The target is a lipoprotein from Enterobacterales, and the sequence shown may be only one of its domains.

Target sequence: MFFVLSLFLLSACSLQAEFTPEGENLNDATVGVPYYNQINIFGGIVLSYDIYGKQVIAGDIHPDNLGLHLQYCGDDEFNNCIQIRGIPTKAGIAKVRIHGGLGGGMLSKSGEFDKTYTVTIKDSEGSS

Starting binder: DEDYEYLKKKVEEVLERIKKKGNFSPGERLKIQMAIQYINEYIEEFEKTDDEKQKILILLQIQHYITMLQKLLQ

A model of the two together, with the target as the first chain:
């Protein structure tokens, strides 16, 4: 009985990403005010190079015209840290999608991650 | 296919440069040994796998280790 349960758990080995921040809603931004947030990815190596060795950001922001962008946190050693930066130019809702391949597992195991955060960009007039 | 053959060629080229350089610390030699082992396992898995999404992920893993080896040559 106990060995059967243990074998079942071992057969479910796959790479699973975990993220900080844990929620789906990031701190609010304000038009004209520099914004910063940081997303960390755990559970494996973010596969941050394309087939030809070009570094590719593991995410995107939609819409892309609100003044926010993604970049890696900037150490050659680790691309498991992604920054949201910019000075927003319009009020609205930014969907920050963090997605890509996760590698470095035993026996060539890999995984995928796909997490979407929301940044609310407020006008300077705020809640009116 | 074309991306797979490209990466296999890049692996051969990088490993030849590693061999020619030769002067690595014990820690660097361990990284090289691990990278070679993983690359060989990924190549074997690519040739067994029929799923196109998994094939792409395997190629990205091979490129990851090519990049790691290239950094040791700098």
């Amino acid at each position: 009985m106990f060995f059967v349960l243990s074998l079942f758990l071992l057969s479910a080995c796959s790479l699973q990403a975990e993220f900080t921040p844990e929620g789906e809603n990031l701190n609010d931004a304000t038009v004209g005010v520099p914004y910063y947030n940081q997303i960390n990815i755990f559970g494996g190596i973010v596969l941050s190079y394309d087939i030809y060795g070009k570094q590719v950001i593991a995410g995107d922001i939609h819409p892309d015209n609100l003044g926010l962008h993604l970049q890696y946190c900037g150490d050659d050693e680790f691309n498991n840290c992604i920054q949201i930066r910019g000075i927003p130019t319009k009020a609205g809702i930014a969907k920050v999608r963090i997605h890509g391949g996760l590698g470095g597992g035993m026996l060539s195991k890999s995984g995928e991650f796909d997490k979407t955060y929301t940044v609310t960009i407020k006008d300077s007039e705020g809640s009116s | 296919d074309e991306d797979y053959e490209y990466l296999k060629k890049k692996v051969e080229e990088v490993l030849e440069r590693i061999k020619k350089k030769g002067n690595f610390s014990p820690g660097e030699r361990l990284k090289i040994q691990m990278a070679i082992q993983y690359i060989n396992e990924y190549i074997e898995e690519f040739e067994k796998t029929d799923d196109e999404k998994q094939k792409i992920l395997i190629l990205l893993q091979i490129q990851h280790y090519i990049t790691m080896l290239q950094k040791l040559l700098q």

Everything below, structures and outcomes alike, was computed by a structure prediction model, and none of it has been tested at the bench.

## Round 1: E28Q and Q63A

The starting binder was the first reference. Two replacements were made together. E28, on the binder's helix 2, had no steady contact with the target. Q63, on helix 3, packed against the target's I51 and G53.

The pair is predicted to be deleterious, so the reference did not change.

In the model, A63 still touched I51 but no longer reached G53, and Q28 found no partner. Elsewhere, the binder's D3 lost its hydrogen bond to the target's Y52, and L59 and L60 lost their packing on I51. A looser fit around I51 is a plausible reason, but with two replacements made at once, neither can be blamed alone.

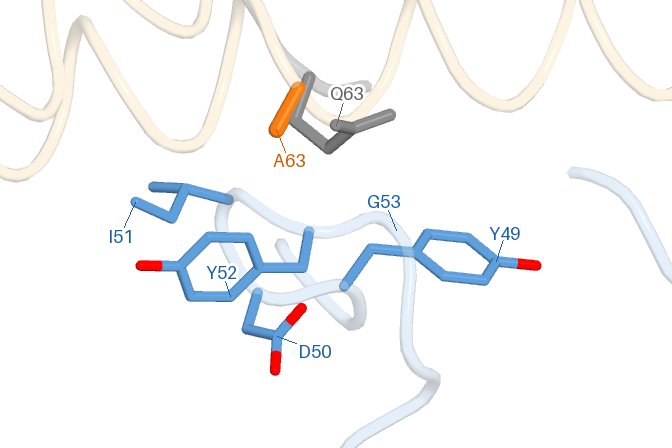
Q63A with the target's Y49, D50, I51, Y52 and G53; the old side chain is gray, the new one orange and the target's residues blue. In every panel, a dashed line is a polar contact in that particular model; a bond that most other predictions lack is treated as absent in the text.

## Round 2: L7A and E41L

L7, on the binder's helix 1, packed on the target's I51. E41, on helix 2, had no steady contact. The first replacement shortened a hydrophobic side chain, while the second exchanged a charged one for a hydrophobic one.

This variant scores below the reference, which was kept.

L41 did gain something, packing on the target's M106, and the binder's K10 formed a hydrogen bond to the backbone of I51. Against that, A7 lost its hold on I51, L59 let go of the same residue, and D3 lost its hydrogen bond to Y52. Alanine is much smaller than leucine, so lost hydrophobic contact at I51 probably contributed, though the pairing leaves some doubt.

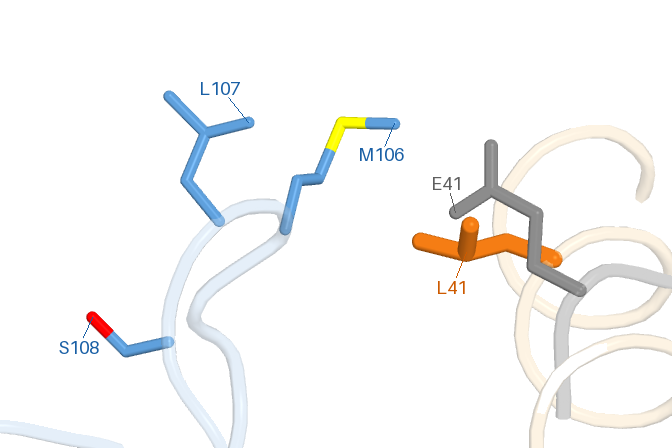
E41L with the target's M106, L107 and S108.

## Round 3: Q63N and K71R

Both residues sit on helix 3. Q63 packed on the target's I51 and G53, and K71 made a hydrogen bond to the backbone of the target's D76. Both replacements were conservative: one amide for a shorter one, one positive charge for another.

The double variant ranks far lower than the reference and was not carried forward.

The binder shifted on the target. N63 kept I51 but not G53, and R71 had no steady partner. New contacts appeared: Y42 bonded to the backbone of S110, E45 formed a salt bridge with K109, and H64 packed on L47. Meanwhile K53 lost its salt bridge with E112, L57 its packing on S110, and L59 its packing on I51. The new contacts apparently did not make up for the old ones, and the contacts do not show which replacement moved the binder.

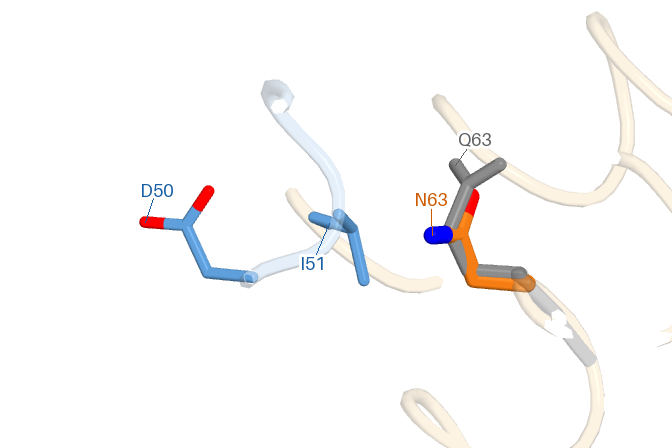
Q63N with the target's D50 and I51, the old binder laid onto the new pose.

## Round 4: L7A and Y38F

L7A returned, again removing a leucine that packed on the target's I51. Its partner this time was Y38F on helix 2, which takes away only a hydroxyl group. Y38 had no steady contact in the reference.

The combination is predicted to diminish binding, and the reference stood.

A7 touched nothing steadily, and F38 made only marginal contact with the target's G105. D3 lost its hydrogen bond to Y52, while L59 and Q63 lost their packing on I51. As in Round 2, the smaller side chain at position 7 coincided with weaker contact around I51, which likely matters, but this pair does not isolate it.

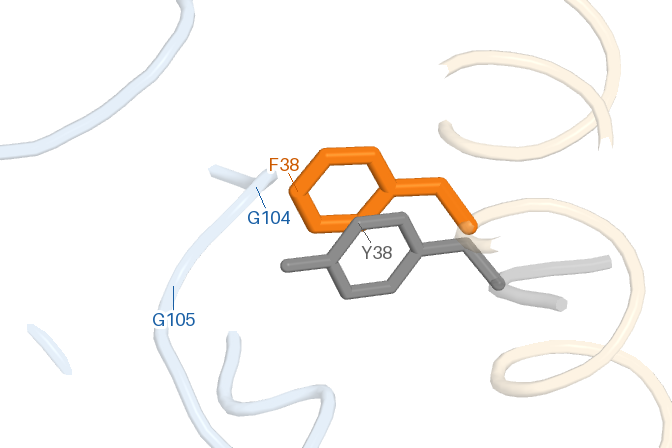
Y38F with the target's G104 and G105.

## Round 5: E45R and L60N

E45, on helix 2, had no steady contact. L60, on helix 3, packed on three target residues: L47, D50 and I51. One replacement reversed a charge, and the other put a polar amide where a leucine had been.

The outcome is predicted to be strongly damaging, and neither replacement was kept.

The model could not place this variant reliably on the target, so its new contacts cannot be read. Asparagine is a poor substitute for leucine beside hydrophobic residues such as L47 and I51, which may be part of the reason, but the charge reversal came with it.

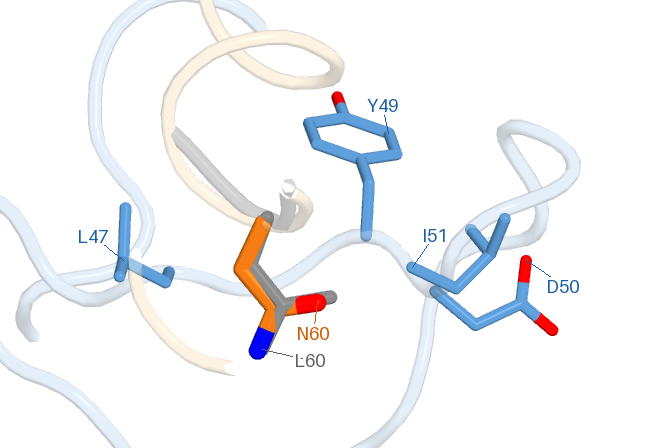
L60N with the target's L47, Y49, D50 and I51, the variant laid onto the earlier design's pose.

## Round 6: E41H and T67V

E41, on helix 2, had no steady contact. T67, on helix 3, packed on the target's Y49. The replacements put an aromatic ring at position 41 and a more hydrophobic side chain of similar size at position 67.

The pair ranks higher than the starting binder. Both replacements were carried forward, making a new reference.

H41 packed on the target's M106, and V67 stayed against Y49. Nearby, Y38 now packed on G105, and Y42 made hydrogen bonds to the backbone of G104 and G105. The hydrogen bond from D3 to Y52 was lost. Added contact along the G104 to M106 stretch may account for the gain, though the two replacements cannot be separated.

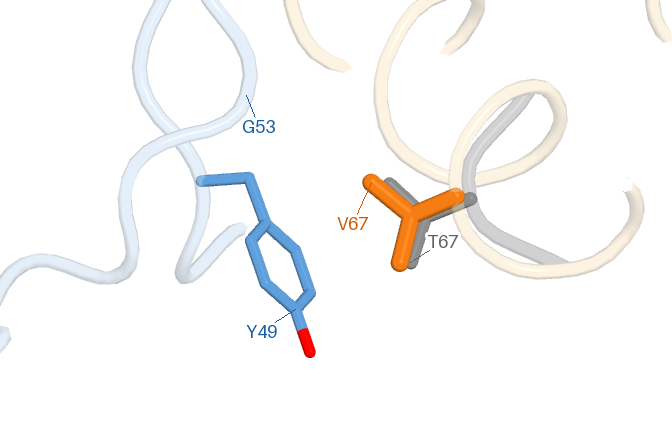
T67V with the target's Y49 and G53.

## Round 7: H41N and L59Y

H41, newly in the reference, packed on the target's M106. L59, on helix 3, packed on I51. The first replacement exchanged a ring for a small amide, and the second a leucine for a larger aromatic residue with a hydroxyl.

This variant scores far below the reference, which kept H41 and L59.

Y59 looked good locally: it still packed on I51 and added a hydrogen bond to that residue's backbone. N41, however, only grazed M106. D3 lost I51, Y6 lost Y52, and Y42 lost its hydrogen bond to the backbone of G105. The larger side chain at 59 may have disturbed its surroundings, but the contacts do not settle it.

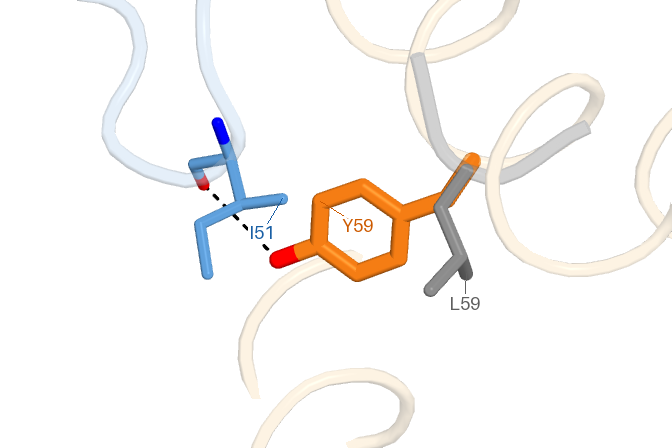
L59Y with the target's I51.

## Round 8: Y38Q and K53Q

By now Y38 packed on the target's G105 and M106. K53, on helix 3, packed on E112 and formed a salt bridge with it. Both positions received glutamine, which is polar but uncharged.

The change is predicted to be deleterious, and the reference was unchanged.

Q53 still packed on E112 and made a hydrogen bond to it, but the salt bridge was gone. Q38 had only slight contact with M106. H41 also lost M106, and Y42 lost its hydrogen bond to the backbone of G104. A neutral side chain cannot offer E112 an opposite charge, which is one likely cost, with the loss of the tyrosine ring another.

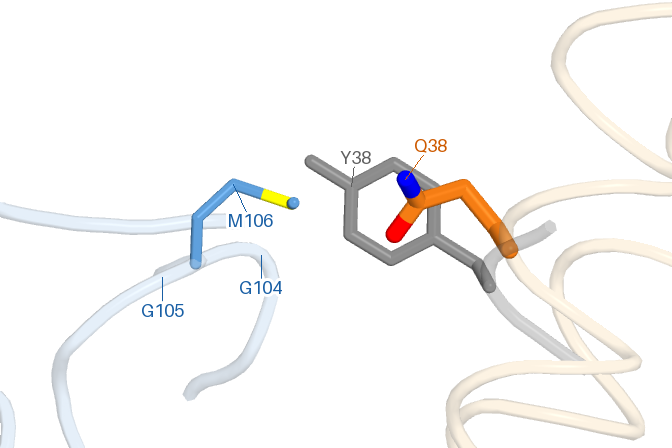
Y38Q with the target's G104, G105 and M106.

## Round 9: L7Q

This replacement was made alone. L7 still packed on the target's I51, and glutamine brought a polar group to the same place.

The variant is predicted to be less favorable than the reference, so L7 stayed.

Q7 hardly touched I51. The binder's L60 also stopped packing on I51, and Q63 lost its hydrogen bond to that residue's backbone. With nothing else altered, the drop can be assigned to position 7. The likely reason is that a polar side chain suits hydrophobic I51 less well than leucine does.

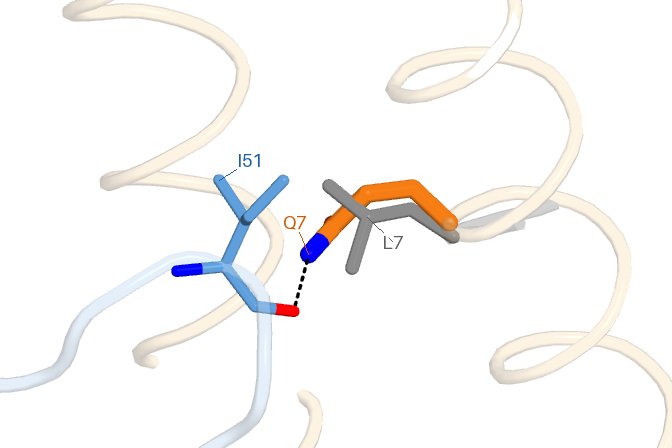
L7Q with the target's I51.

## Round 10: K53R and Q63A

K53 packed on the target's E112 and paired with its charge. Q63 packed on I51 and G53 and made a hydrogen bond to the backbone of I51. Q63A had been tried in Round 1, but beside a different partner and without H41 and V67.

Together the replacements are predicted to be beneficial, and both joined the reference.

R53 kept the packing and the salt bridge with E112. A63 held on to I51 but gave up G53 and the hydrogen bond, while V67 now packed on G53. Y38 exchanged its packing on G105 for a hydrogen bond to the backbone of G104. Y42 lost its own bond to that backbone, and L59 lost I51. Arginine preserves the positive charge that E112 favors, but this mixed set of contacts does not explain the gain.

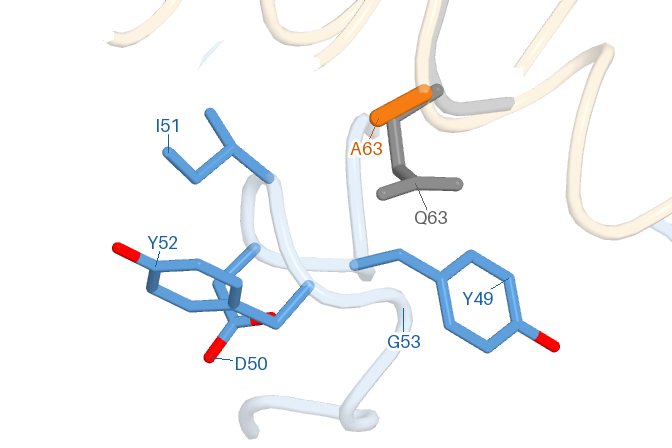
Q63A with the target's Y49, D50, I51, Y52 and G53.

## Round 11: K31Y and Y42S

Both positions lie on helix 2. K31 formed a salt bridge with the target's E77, and Y42 made a hydrogen bond to the backbone of G105.

The pair is predicted to be neutral, scoring about level with the reference, and was not carried forward.

Y31 replaced the salt bridge with a hydrogen bond to E77, and S42, much smaller than tyrosine, had no steady contact. Other residues picked up contacts: H64 packed on L47 and bonded to the backbone of E77, and M68 packed on E77. These gains may have offset the losses.

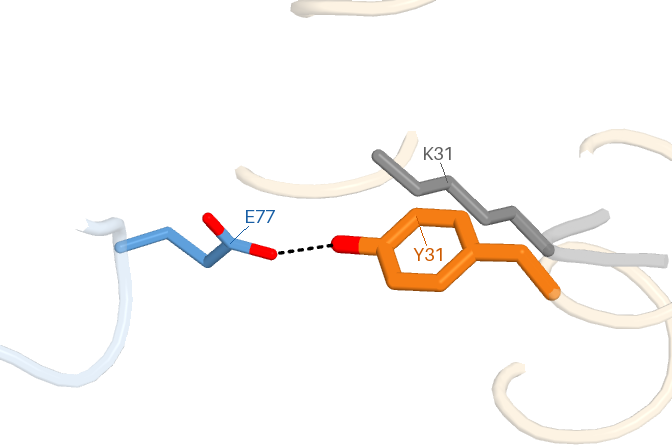
K31Y with the target's E77.

## Round 12: Q61N

Q61, on helix 3, was well occupied. It packed on the target's L47 and G103 and made hydrogen bonds to S110 and to the backbone of G104. Asparagine carries the same amide on a shorter side chain.

This single replacement is predicted to boost binding, and N61 entered the reference.

N61 kept L47 and both hydrogen bonds, giving up only G103. Q37 now packed on M106, and Y42 regained a hydrogen bond to the backbone of G104, while H41 lost one to the backbone of M106. The shorter amide may simply fit better here while keeping its polar partners.

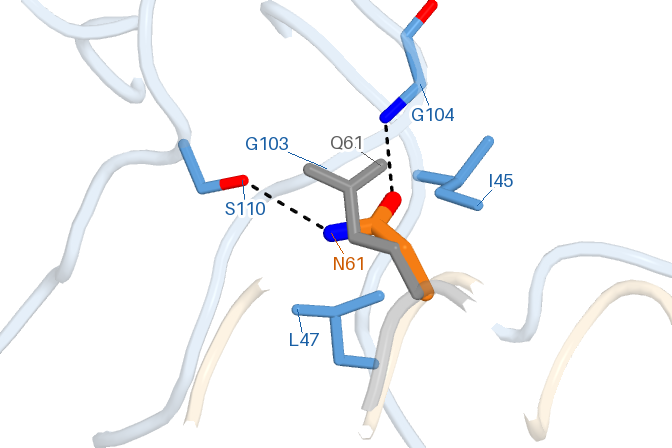
Q61N with the target's I45, L47, G103, G104 and S110.

## Round 13: Y6R and Q54R

Y6, on helix 1, packed on the target's Y52. Q54, on helix 3, packed on K109 and made a hydrogen bond to the backbone of S110. Each was replaced by a long, positively charged side chain.

The result is predicted to be severely damaging, and the reference was retained.

R6 still packed on Y52 and even bonded to the backbone of I51. R54 remained against K109 but lost its hydrogen bond to S110, and M68 lost its packing on F78. Repulsion between R54 and the positively charged K109 is a likely problem, although Y6R may also have contributed.

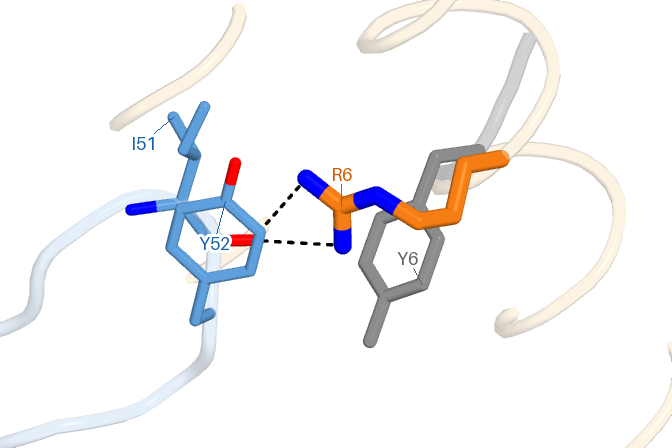
Y6R with the target's I51 and Y52.

## Round 14: L57R and L60K

Both leucines are on helix 3. L57 packed on the target's S110 and E112, and L60 on L47 and D50. Both were replaced by positively charged residues, within reach of acidic target residues.

The double variant ranks far below the reference, and both leucines stayed.

R57 gained a salt bridge with E112 and packing on L47, while K60 kept L47 but lost D50. The binder also shifted, R53 stopped packing on E112, and M68 lost F78. One new salt bridge evidently did not compensate in the model, perhaps because two hydrophobic side chains were lost together.

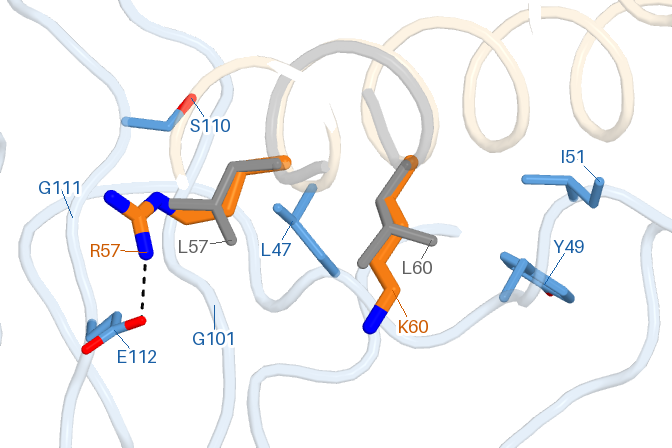
L57R and L60K with the target's L47, Y49, I51, G101, S110, G111 and E112.

## Round 15: D3F and Q54S

D3, on helix 1, packed on the target's I51. Q54 packed on K109 and bonded to the backbone of S110. Phenylalanine removed a charge and added bulk, and serine shortened a polar side chain.

This pair is predicted to diminish binding greatly, and the reference was left as it was.

The model gave no reliable placement for the variant, so there are no new contacts to interpret. Serine may be too short to replace glutamine's contacts, but the effect of D3F cannot be separated from it.

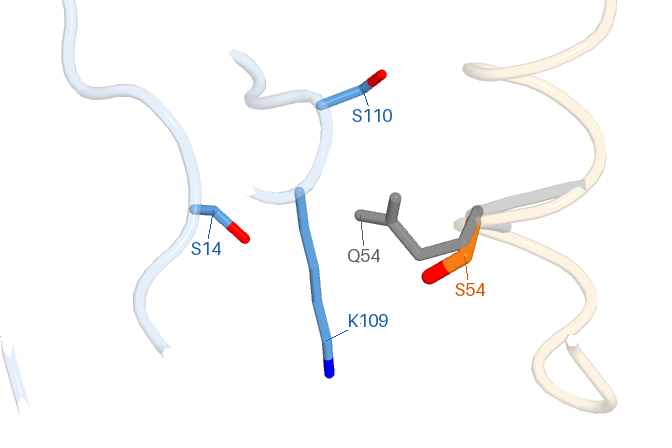
Q54S with the target's S14, K109 and S110.

## Round 16: Y38L

Made alone, this replacement removed a tyrosine that packed on the target's G104 and M106 and made a hydrogen bond to the backbone of G104.

Leucine is predicted to be tolerated, with a score about equal to the reference's. Y38 was kept.

L38 still packed on M106 but lost both contacts with G104, and Q37 no longer packed on M106. Leucine's hydrophobic contact with M106 may make up for the missing hydrogen bond.

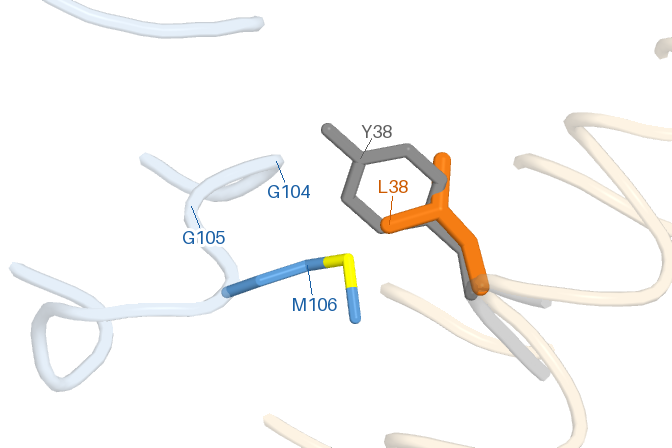
Y38L with the target's G104, G105 and M106.

## The best design

The best design overall is the reference set in Round 12, which carries E41H, K53R, Q61N, Q63A and T67V. It is predicted to rank far above the starting binder.

Final binder: DEDYEYLKKKVEEVLERIKKKGNFSPGERLKIQMAIQYINHYIEEFEKTDDERQKILILLNIAHYIVMLQKLLQ

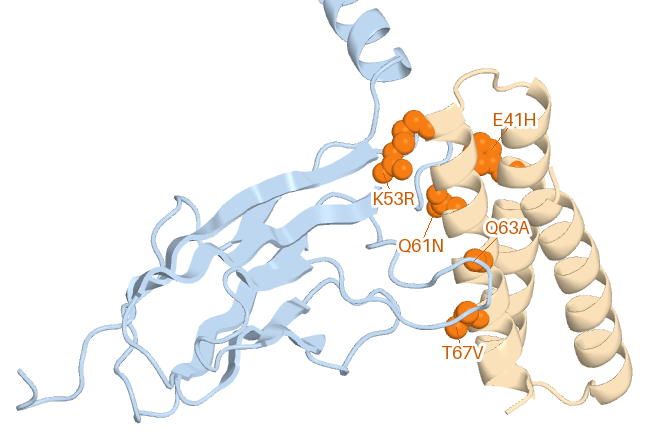
The whole final complex, with the target pale blue, the binder pale orange and the side chains that differ from the start shown as orange spheres.

## What this target wants from a binder

The predictions favor a hydrophobic patch facing the target's L47 and I51. Leucine at binder position 7 has the clearest support: glutamine alone lowered the score, and both pairs containing alanine did too. Leucines at 57 and 60 also look worth keeping, since every variant that put a polar or charged residue there fell sharply, though always with a second replacement. Valine at 67, against Y49, came in with a favorable pair.

Position 53 should carry a positive charge for the target's E112. Arginine appeared in a favorable pair, and neutral glutamine in an unfavorable one. Near K109 the advice reverses: avoid adding positive charge at position 54, where glutamine remains the safest choice, again with the caution that its variants were paired.

At position 61, a short amide is favored, and that replacement was tested alone. Position 38 tolerates leucine as well as tyrosine. Histidine at 41 and alanine at 63 belong to the best design, but their separate effects are unknown, and alanine at 63 also appeared in a losing pair.

The broader lesson is to judge a new contact by what the rest of the interface gives up for it. Several variants gained a hydrogen bond or salt bridge and were still predicted to be worse.